Engineering a Nanobody Against a BrnT Family Toxin

The target was a bacterial BrnT family toxin with the sequence: MRFEWDPAKATANERKHKVTFEAAQSVFYDEFAVQFFDDEHSEDEERFLLLGMSSDAKLLLVCHCERERGEVIRIISARKATTREAKFYRGS

The starting design was a nanobody with the sequence: QVQLVESGGALVQPGGSLRLSCAASGFPVRLYVMRWYRQAPGKEREWVAGIIGLGDRTSYEDSVKGRFTISRDDARNTVYLQMNSLKPEDTAVYYCAKLDLSMDGDGYAYWGQGTQVTVSS

A model of the two together, with the target as the first chain:
């Protein structure tokens, strides 16, 4: 599994949300992460939201799409989960 | 418009079985996180089982593992909870939920009206 992203989007995301895409990448190794379909943003290519724990112990929501038949994950944006969203994590 | 309608709740004896159904409309169940929750009188609503849309992964609360099975029929757009070896502590109103998340908003859950399961001798 390989990861990619637009460096300009990563910089803007860190400025806006205080979350690096490196931290977002680590969420994909959380075996308890919950994947959701991003129906509102899946017009040209299917987008997903991954709710899970980063390596620095933050619960994040990571917007991503899959390329190369799922072998490449493209990270689009990431932010900390809200209190309401955190309730969705541990009870997948 | 998202709508969830649970059915199949009944009075059963300990050791009995029930299958609950959650008929969904307004969205395809195969793409979303679908869950069963339950609420006993005087208690908080608690998670019971979940099925993740893509990949068909299932998960269960510890006290129901091996007894309950969540499943999905994509053609009927319906989620099921097969409950075996029922115990009095399984007595509750059972709710189906669709979990919605968005990067631009907050997380939200859509709930059905619930179906009563009562386990007593």
């Amino acid at each position: 599994m390989r990861f990619e992203w637009d460096p300009a989007k990563a910089t803007a995301n860190e400025r806006k949300h205080k979350v690096t895409f490196e931290a977002a990448q680590s969420v994909f190794y959380d075996e308890f992460a919950v994947q959701f379909f991003d129906d509102e943003h899946s017009e040209d290519e299917e987008r997903f939201l991954l709710l899970g724990m980063s390596s620095d112990a933050k619960l994040l929501l990571v917007c991503h799409c899959e390329r190369e038949r799922g072998e490449v994950i493209r990270i689009i944006s990431a932010r900390k989960a809200t209190t309401r969203e955190a309730k969705f994590y541990r009870g997948s | 418009q998202v709508q969830l309608v649970e059915s199949g709740g009944a009075l059963v004896q300990p050791g009995g079985s029930l299958r609950l159904s959650c008929a969904a409309s307004g969205f395809p169940v195969r793409l979303y996180v679908m869950r069963w929750y339950r609420q006993a009188p005087g208690k908080e609503r608690e998670w019971v089982a979940g099925i993740i849309g893509l990949g068909d992964r299932t998960s269960y609360e510890d006290s129901v593992k091996g007894r309950f099975t969540i499943s999905r029929d994509d053609a009927r757009n319906t989620v099921y909870l097969q409950m075996n070896s029922l115990k009095p502590e399984d007595t509750a109103v059972y709710y189906c939920a669709k979990l919605d998340l968005s990067m631009d908003g907050d997380g939200y859950a859509y709930w059905g009206q619930g179906t009563q399961v009562t386990v007593s001798s």

None of these binders was made or assayed, so all structures and outcomes are computed predictions. Residues are numbered sequentially along each chain, not by an antibody scheme, and belong to the binder unless assigned to the target.

The nanobody engaged mainly through CDR3. L99 and L101 lay against target F36 and F88, M103 reached across the target's strands, and D106 met the helix bearing target R84. CDR1 and CDR2 covered the neighboring strand surface, including target F37 and F48, while framework W47 rested on target G91. This was the first working design, and each variant was compared with the working design of the moment.

1. L101H replaced a CDR3 leucine nestled among target F36, L51, E85 and F88. The predicted verdict was greatly reduced binding. No reliable pose emerged, probably because the polar imidazole suited this largely hydrophobic site poorly.

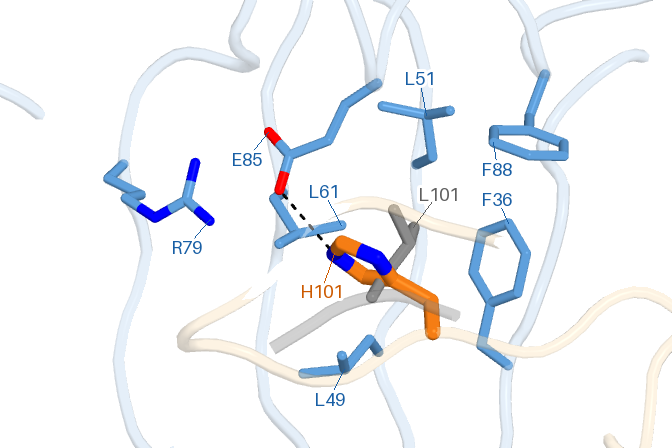
L101H, with the old side chain gray, the new one orange, and target residues including F36, L51 and F88 blue. In every panel, a dashed line is a polar contact in that particular model; the discussion ignores those that don't recur across predictions.

2. D106R reversed the charge of a CDR3 aspartate that hydrogen-bonded to target T82 and formed a salt bridge with target R84. Afterward, the binder showed a large loss in predicted affinity. It could not be placed with confidence, plausibly because two arginines now repelled each other.

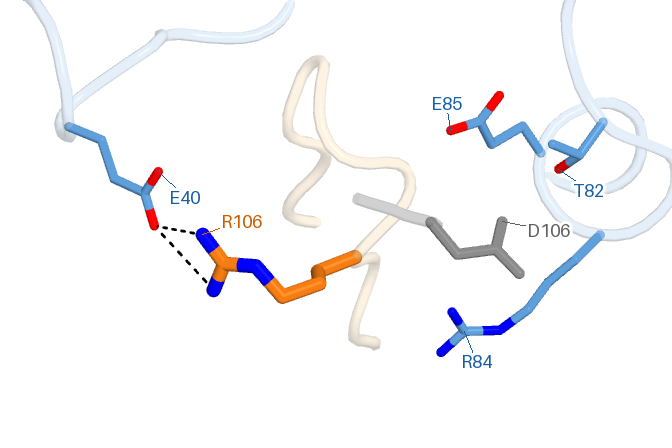
D106R beside target T82, R84 and E85.

3. L99M lengthened a CDR3 side chain touching target F36 and F88. When it was introduced, modelled binding declined sharply. The pose became uncertain. Since methionine is also hydrophobic, leucine's branched shape seemed to matter.

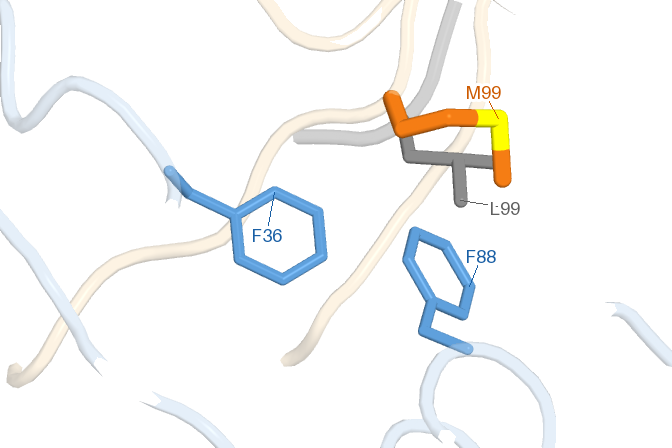
L99M with target F36 and F88.

4. R35L removed a CDR1 arginine that leaned on target F88 and hydrogen-bonded to its backbone. All told, the variant was predicted to bind more weakly. Leucine kept the packing but could not donate the hydrogen bond, a likely cause. L31 also lost contact with target F37, and new hydrogen bonds from R57 and S102 apparently did not compensate.

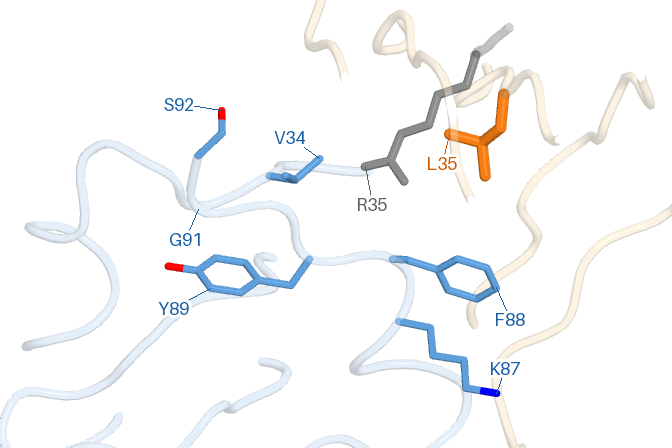
R35L near target V34, F88 and G91.

5. A109P altered a CDR3 alanine resting on target F88. Computed binding came out far weaker than for the working design. No dependable pose was found; proline's ring may have constrained the loop or crowded its neighbors.

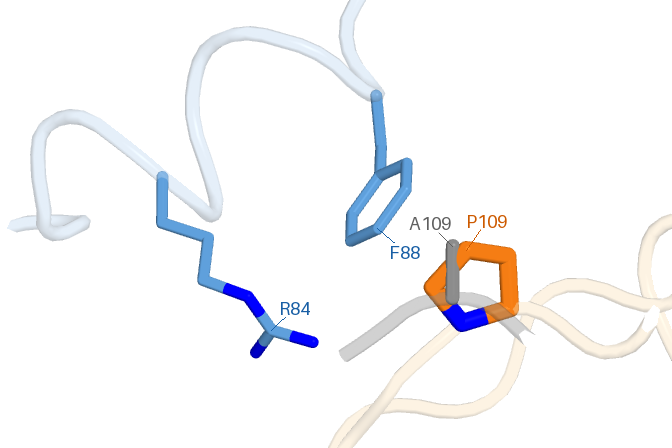
A109P beside target R84 and F88.

6. S102R enlarged a CDR3 residue whose backbone hydrogen-bonded to target R79. The predicted verdict was essentially unchanged binding. Arginine kept that bond and added a salt bridge to target E40, whose benefit was perhaps offset by the cost of ordering and desolvating the pair. Serine was retained.

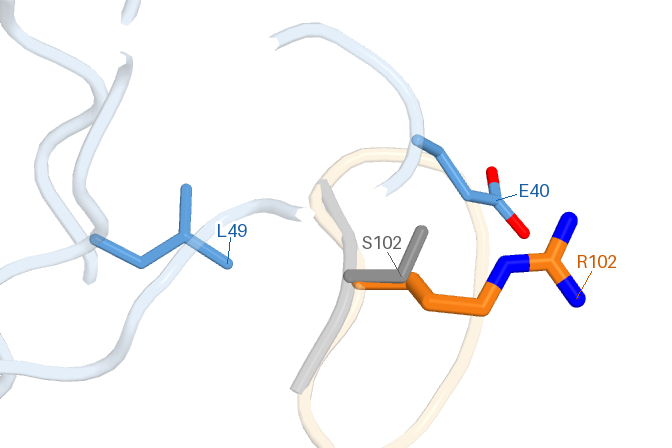
S102R with target E40 and L49.

7. M103H replaced the CDR3 methionine lodged among target L49, L61, C63, S77, A78 and R79, its backbone hydrogen-bonded to the last. After this mutation, predicted affinity fell steeply. The model settled on no clear pose, suggesting that a rigid, polar ring could not substitute for a flexible, nonpolar chain in this pocket.

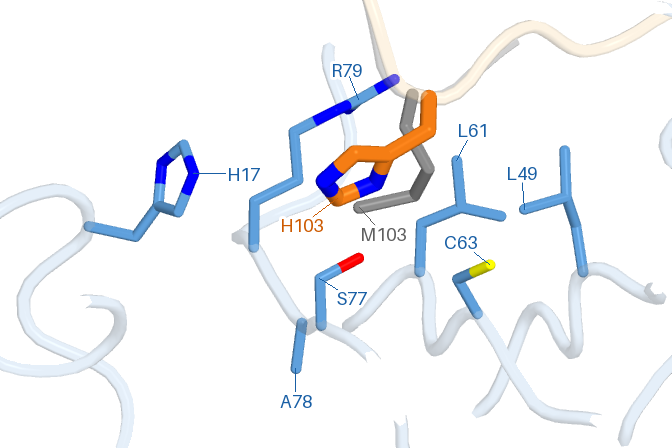
M103H among target L49, L61, C63 and R79.

8. G50D/L99G changed a CDR2 glycine with no steady target contact and stripped away the leucine against target F36 and F88. When both were introduced, modelled binding declined greatly. No trustworthy pose remained. Lost hydrophobic packing was a plausible cause, although the added charge could also have contributed.

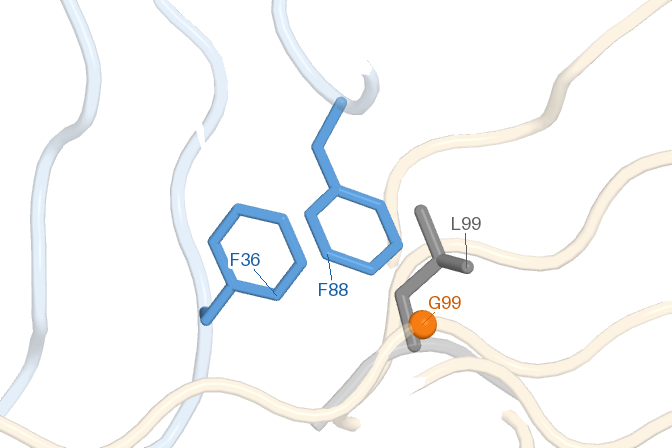
L99G with target F36 and F88.

9. L54Y put an aromatic ring in CDR2, where leucine had touched target F48. All told, the variant was predicted to bind more strongly. Tyrosine lay against target F37, E46 and F48 and hydrogen-bonded to that glutamate. A ring tipped with a hydroxyl probably suited this mixed aromatic and acidic patch. The variant became the working design.

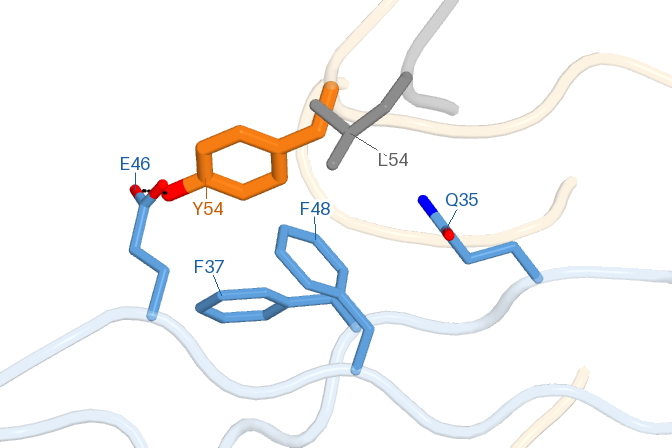
L54Y beside target F37, E46 and F48.

10. V33M extended a CDR1 valine that contacted target F36. With it, computed binding came out far weaker. Methionine touched target V34 as well as F36, but Y54 lost its hydrogen bond to target E46, and M103 its packing against target R79. The longer chain may have nudged the binder out of position.

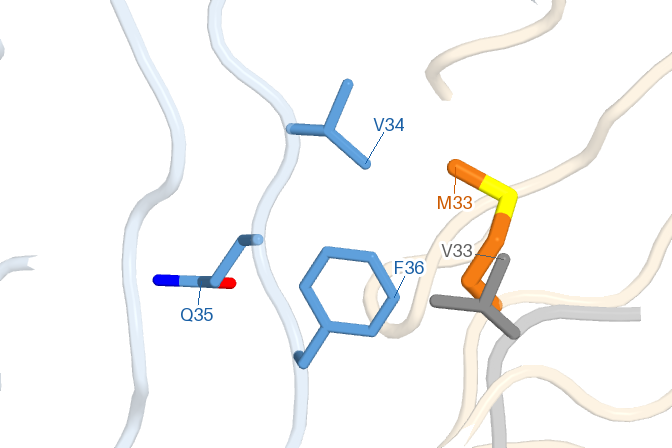
V33M near target V34, Q35 and F36.

11. L31W enlarged the CDR1 leucine lying on target F37. The predicted verdict was greatly reduced binding. Tryptophan touched the same residue, so the contacts did not explain the loss.

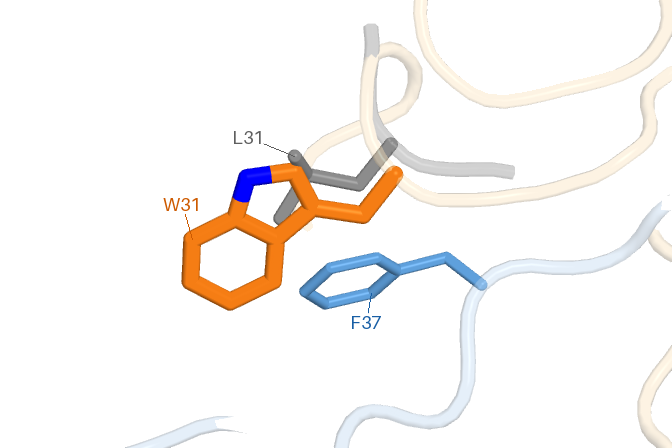
L31W with target F37.

12. G105H/Y108R changed two CDR3 residues: a glycine whose backbone hydrogen-bonded to target R79, and a tyrosine that grazed target R84 and F88. Afterward, the binder showed a gain in predicted affinity. H105 traded the backbone bond for a hydrogen bond to target E40, while R108 remained peripheral. Y32 now touched target D39, and S102 and D104 hydrogen-bonded to target E40 and H41, respectively. Engaging this acidic loop may have helped, though neither mutation could be credited alone. Both were carried forward.

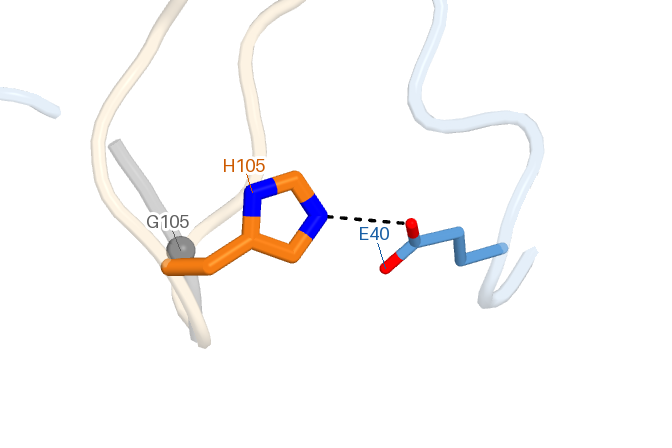
G105H beside target E40.

13. L101M replaced the leucine then touching target F36, L51 and F88. When it was introduced, modelled binding improved. Methionine kept both aromatic contacts and reached target L61 and E85 in place of L51. Unlike histidine, it preserved nonpolar character, and its flexibility probably allowed a closer fit. It joined the working design.

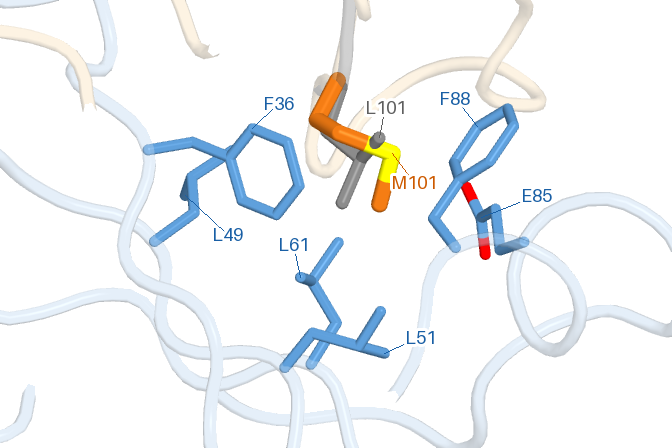
L101M among target F36, L61, E85 and F88.

14. I52E placed a charge in CDR2, where isoleucine only brushed target Q35. All told, the variant was predicted to bind about as strongly. Glutamate touched target V34, and R57 hydrogen-bonded to the backbone of target A33, but these contacts apparently brought little net benefit. The mutation was not kept.

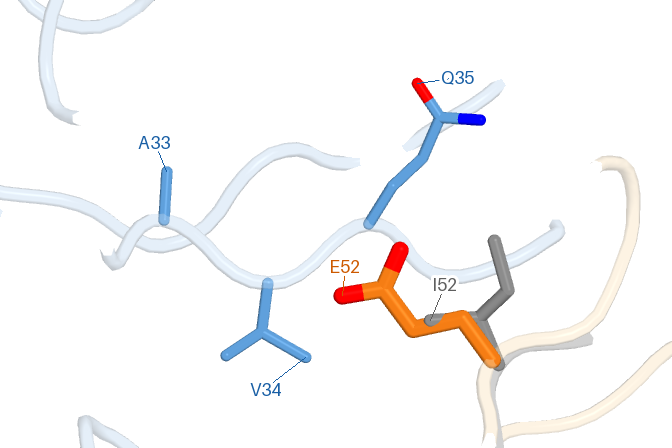
I52E near target A33, V34 and Q35.

15. R57K/L99G exchanged a CDR2 arginine, by then without a steady target contact, and removed the leucine against target F36 and F88. Computed binding came out far weaker. No reliable pose was obtained. The vacancy at position 99 seemed the likelier cause, although it was not tested alone.

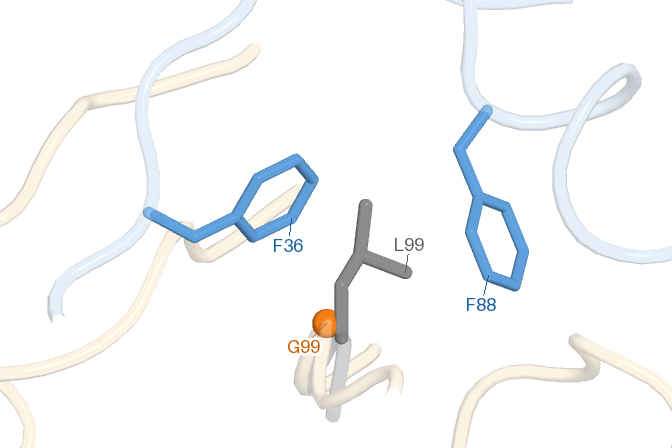
L99G overlaid on the working design's pose, with target F36 and F88.

16. Y54W/G107D replaced the tyrosine against target F37, E46 and F48, and a CDR3 glycine whose backbone hydrogen-bonded to target E85. The predicted verdict was greatly reduced binding. The binder's placement was uncertain. Tryptophan lacked tyrosine's hydroxyl, and aspartate brought negative charge toward target E85; either could have been responsible.

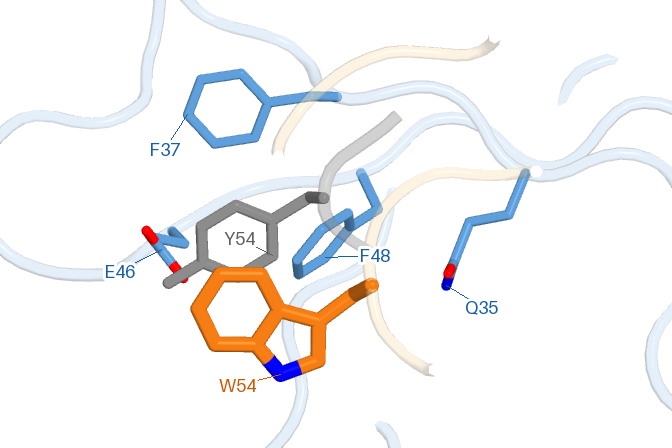
Y54W beside target F37, E46 and F48.

17. L99Q/A109P altered the leucine on target F36 and F88 and the alanine on target F88. Afterward, the binder showed a large loss in predicted affinity. Glutamine still touched both rings, but proline made no steady contact, and Y54 lost target F37 and E46. New contacts from I52, Y54 and M101 suggested a shifted, poorer fit. A109P had been damaging alone, so glutamine's share was unclear.

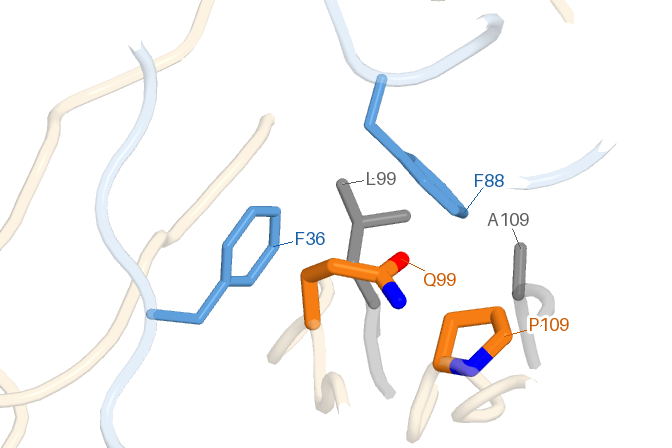
L99Q/A109P with target F36 and F88.

18. M103L/D104L replaced the methionine in the pocket around target L49, L61 and C63, and a CDR3 aspartate that hydrogen-bonded to target H41 near target E40. When both were introduced, modelled binding declined sharply. No convincing pose emerged. Branched leucine may have fitted the pocket poorly, or losing the aspartate's hydrogen bond may have outweighed any relief of charge repulsion.

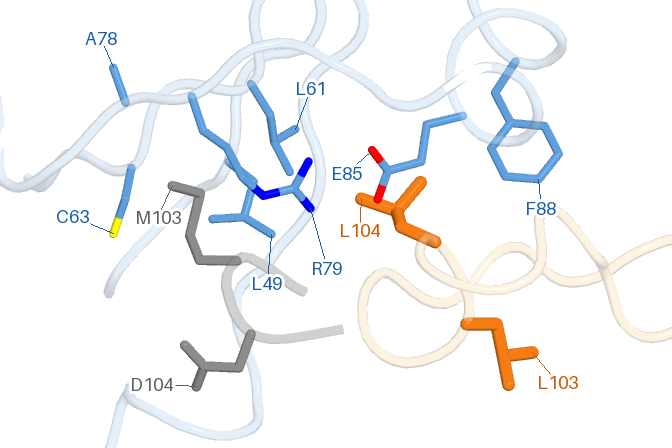
M103L/D104L overlaid on the working design's pose, near target L49, L61, C63 and R79.

19. D100E/H105S lengthened a CDR3 aspartate with no steady target contact and removed the histidine bonded to target E40. Computed binding came out about equal to that of the working design. E100 only skimmed target F88, and S105 target R79 and E85. Neither position 105 nor S102 still hydrogen-bonded to target E40, suggesting that those bonds were dispensable, although D104 also moved clear of that like charge. The pair was not kept.

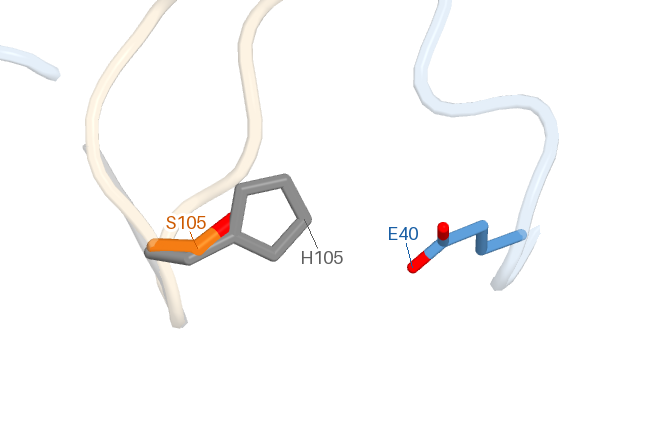
H105S beside target E40.

The best design carried L54Y/L101M/G105H/Y108R and was predicted to bind far more strongly than the starting nanobody, through a confidently modelled interface. Its sequence was: QVQLVESGGALVQPGGSLRLSCAASGFPVRLYVMRWYRQAPGKEREWVAGIIGYGDRTSYEDSVKGRFTISRDDARNTVYLQMNSLKPEDTAVYYCAKLDMSMDHDGRAYWGQGTQVTVSS

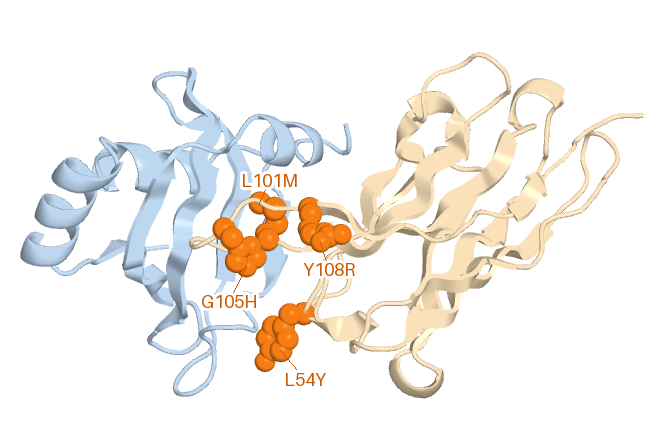
The final complex, with the target pale blue, the binder pale orange, and side chains that differ from the start as orange spheres.

Against this target, the predictions favored a closely fitted hydrophobic core in CDR3: leucine at 99 and methionine at 101 against target F36 and F88, alanine at 109 on target F88, and methionine at 103 in the pocket around target L49, L61 and C63. Around that core, they favored specific polar partners: aspartate at 106 for target T82 and R84, arginine at 35 for the backbone of target F88, and tyrosine at 54 for target F37, E46 and F48. H105 and R108 were favored as a pair, while positions 52, 100, 102 and 105 tolerated the alternatives tried.

The predictions argued against histidine in the hydrophobic sites, positive charge at 106, proline at 109, extra bulk at 31 or 33, and even a conservative change at 99. Added contacts alone did not ensure stronger predicted binding; the shape and chemistry of each side chain appeared to matter more.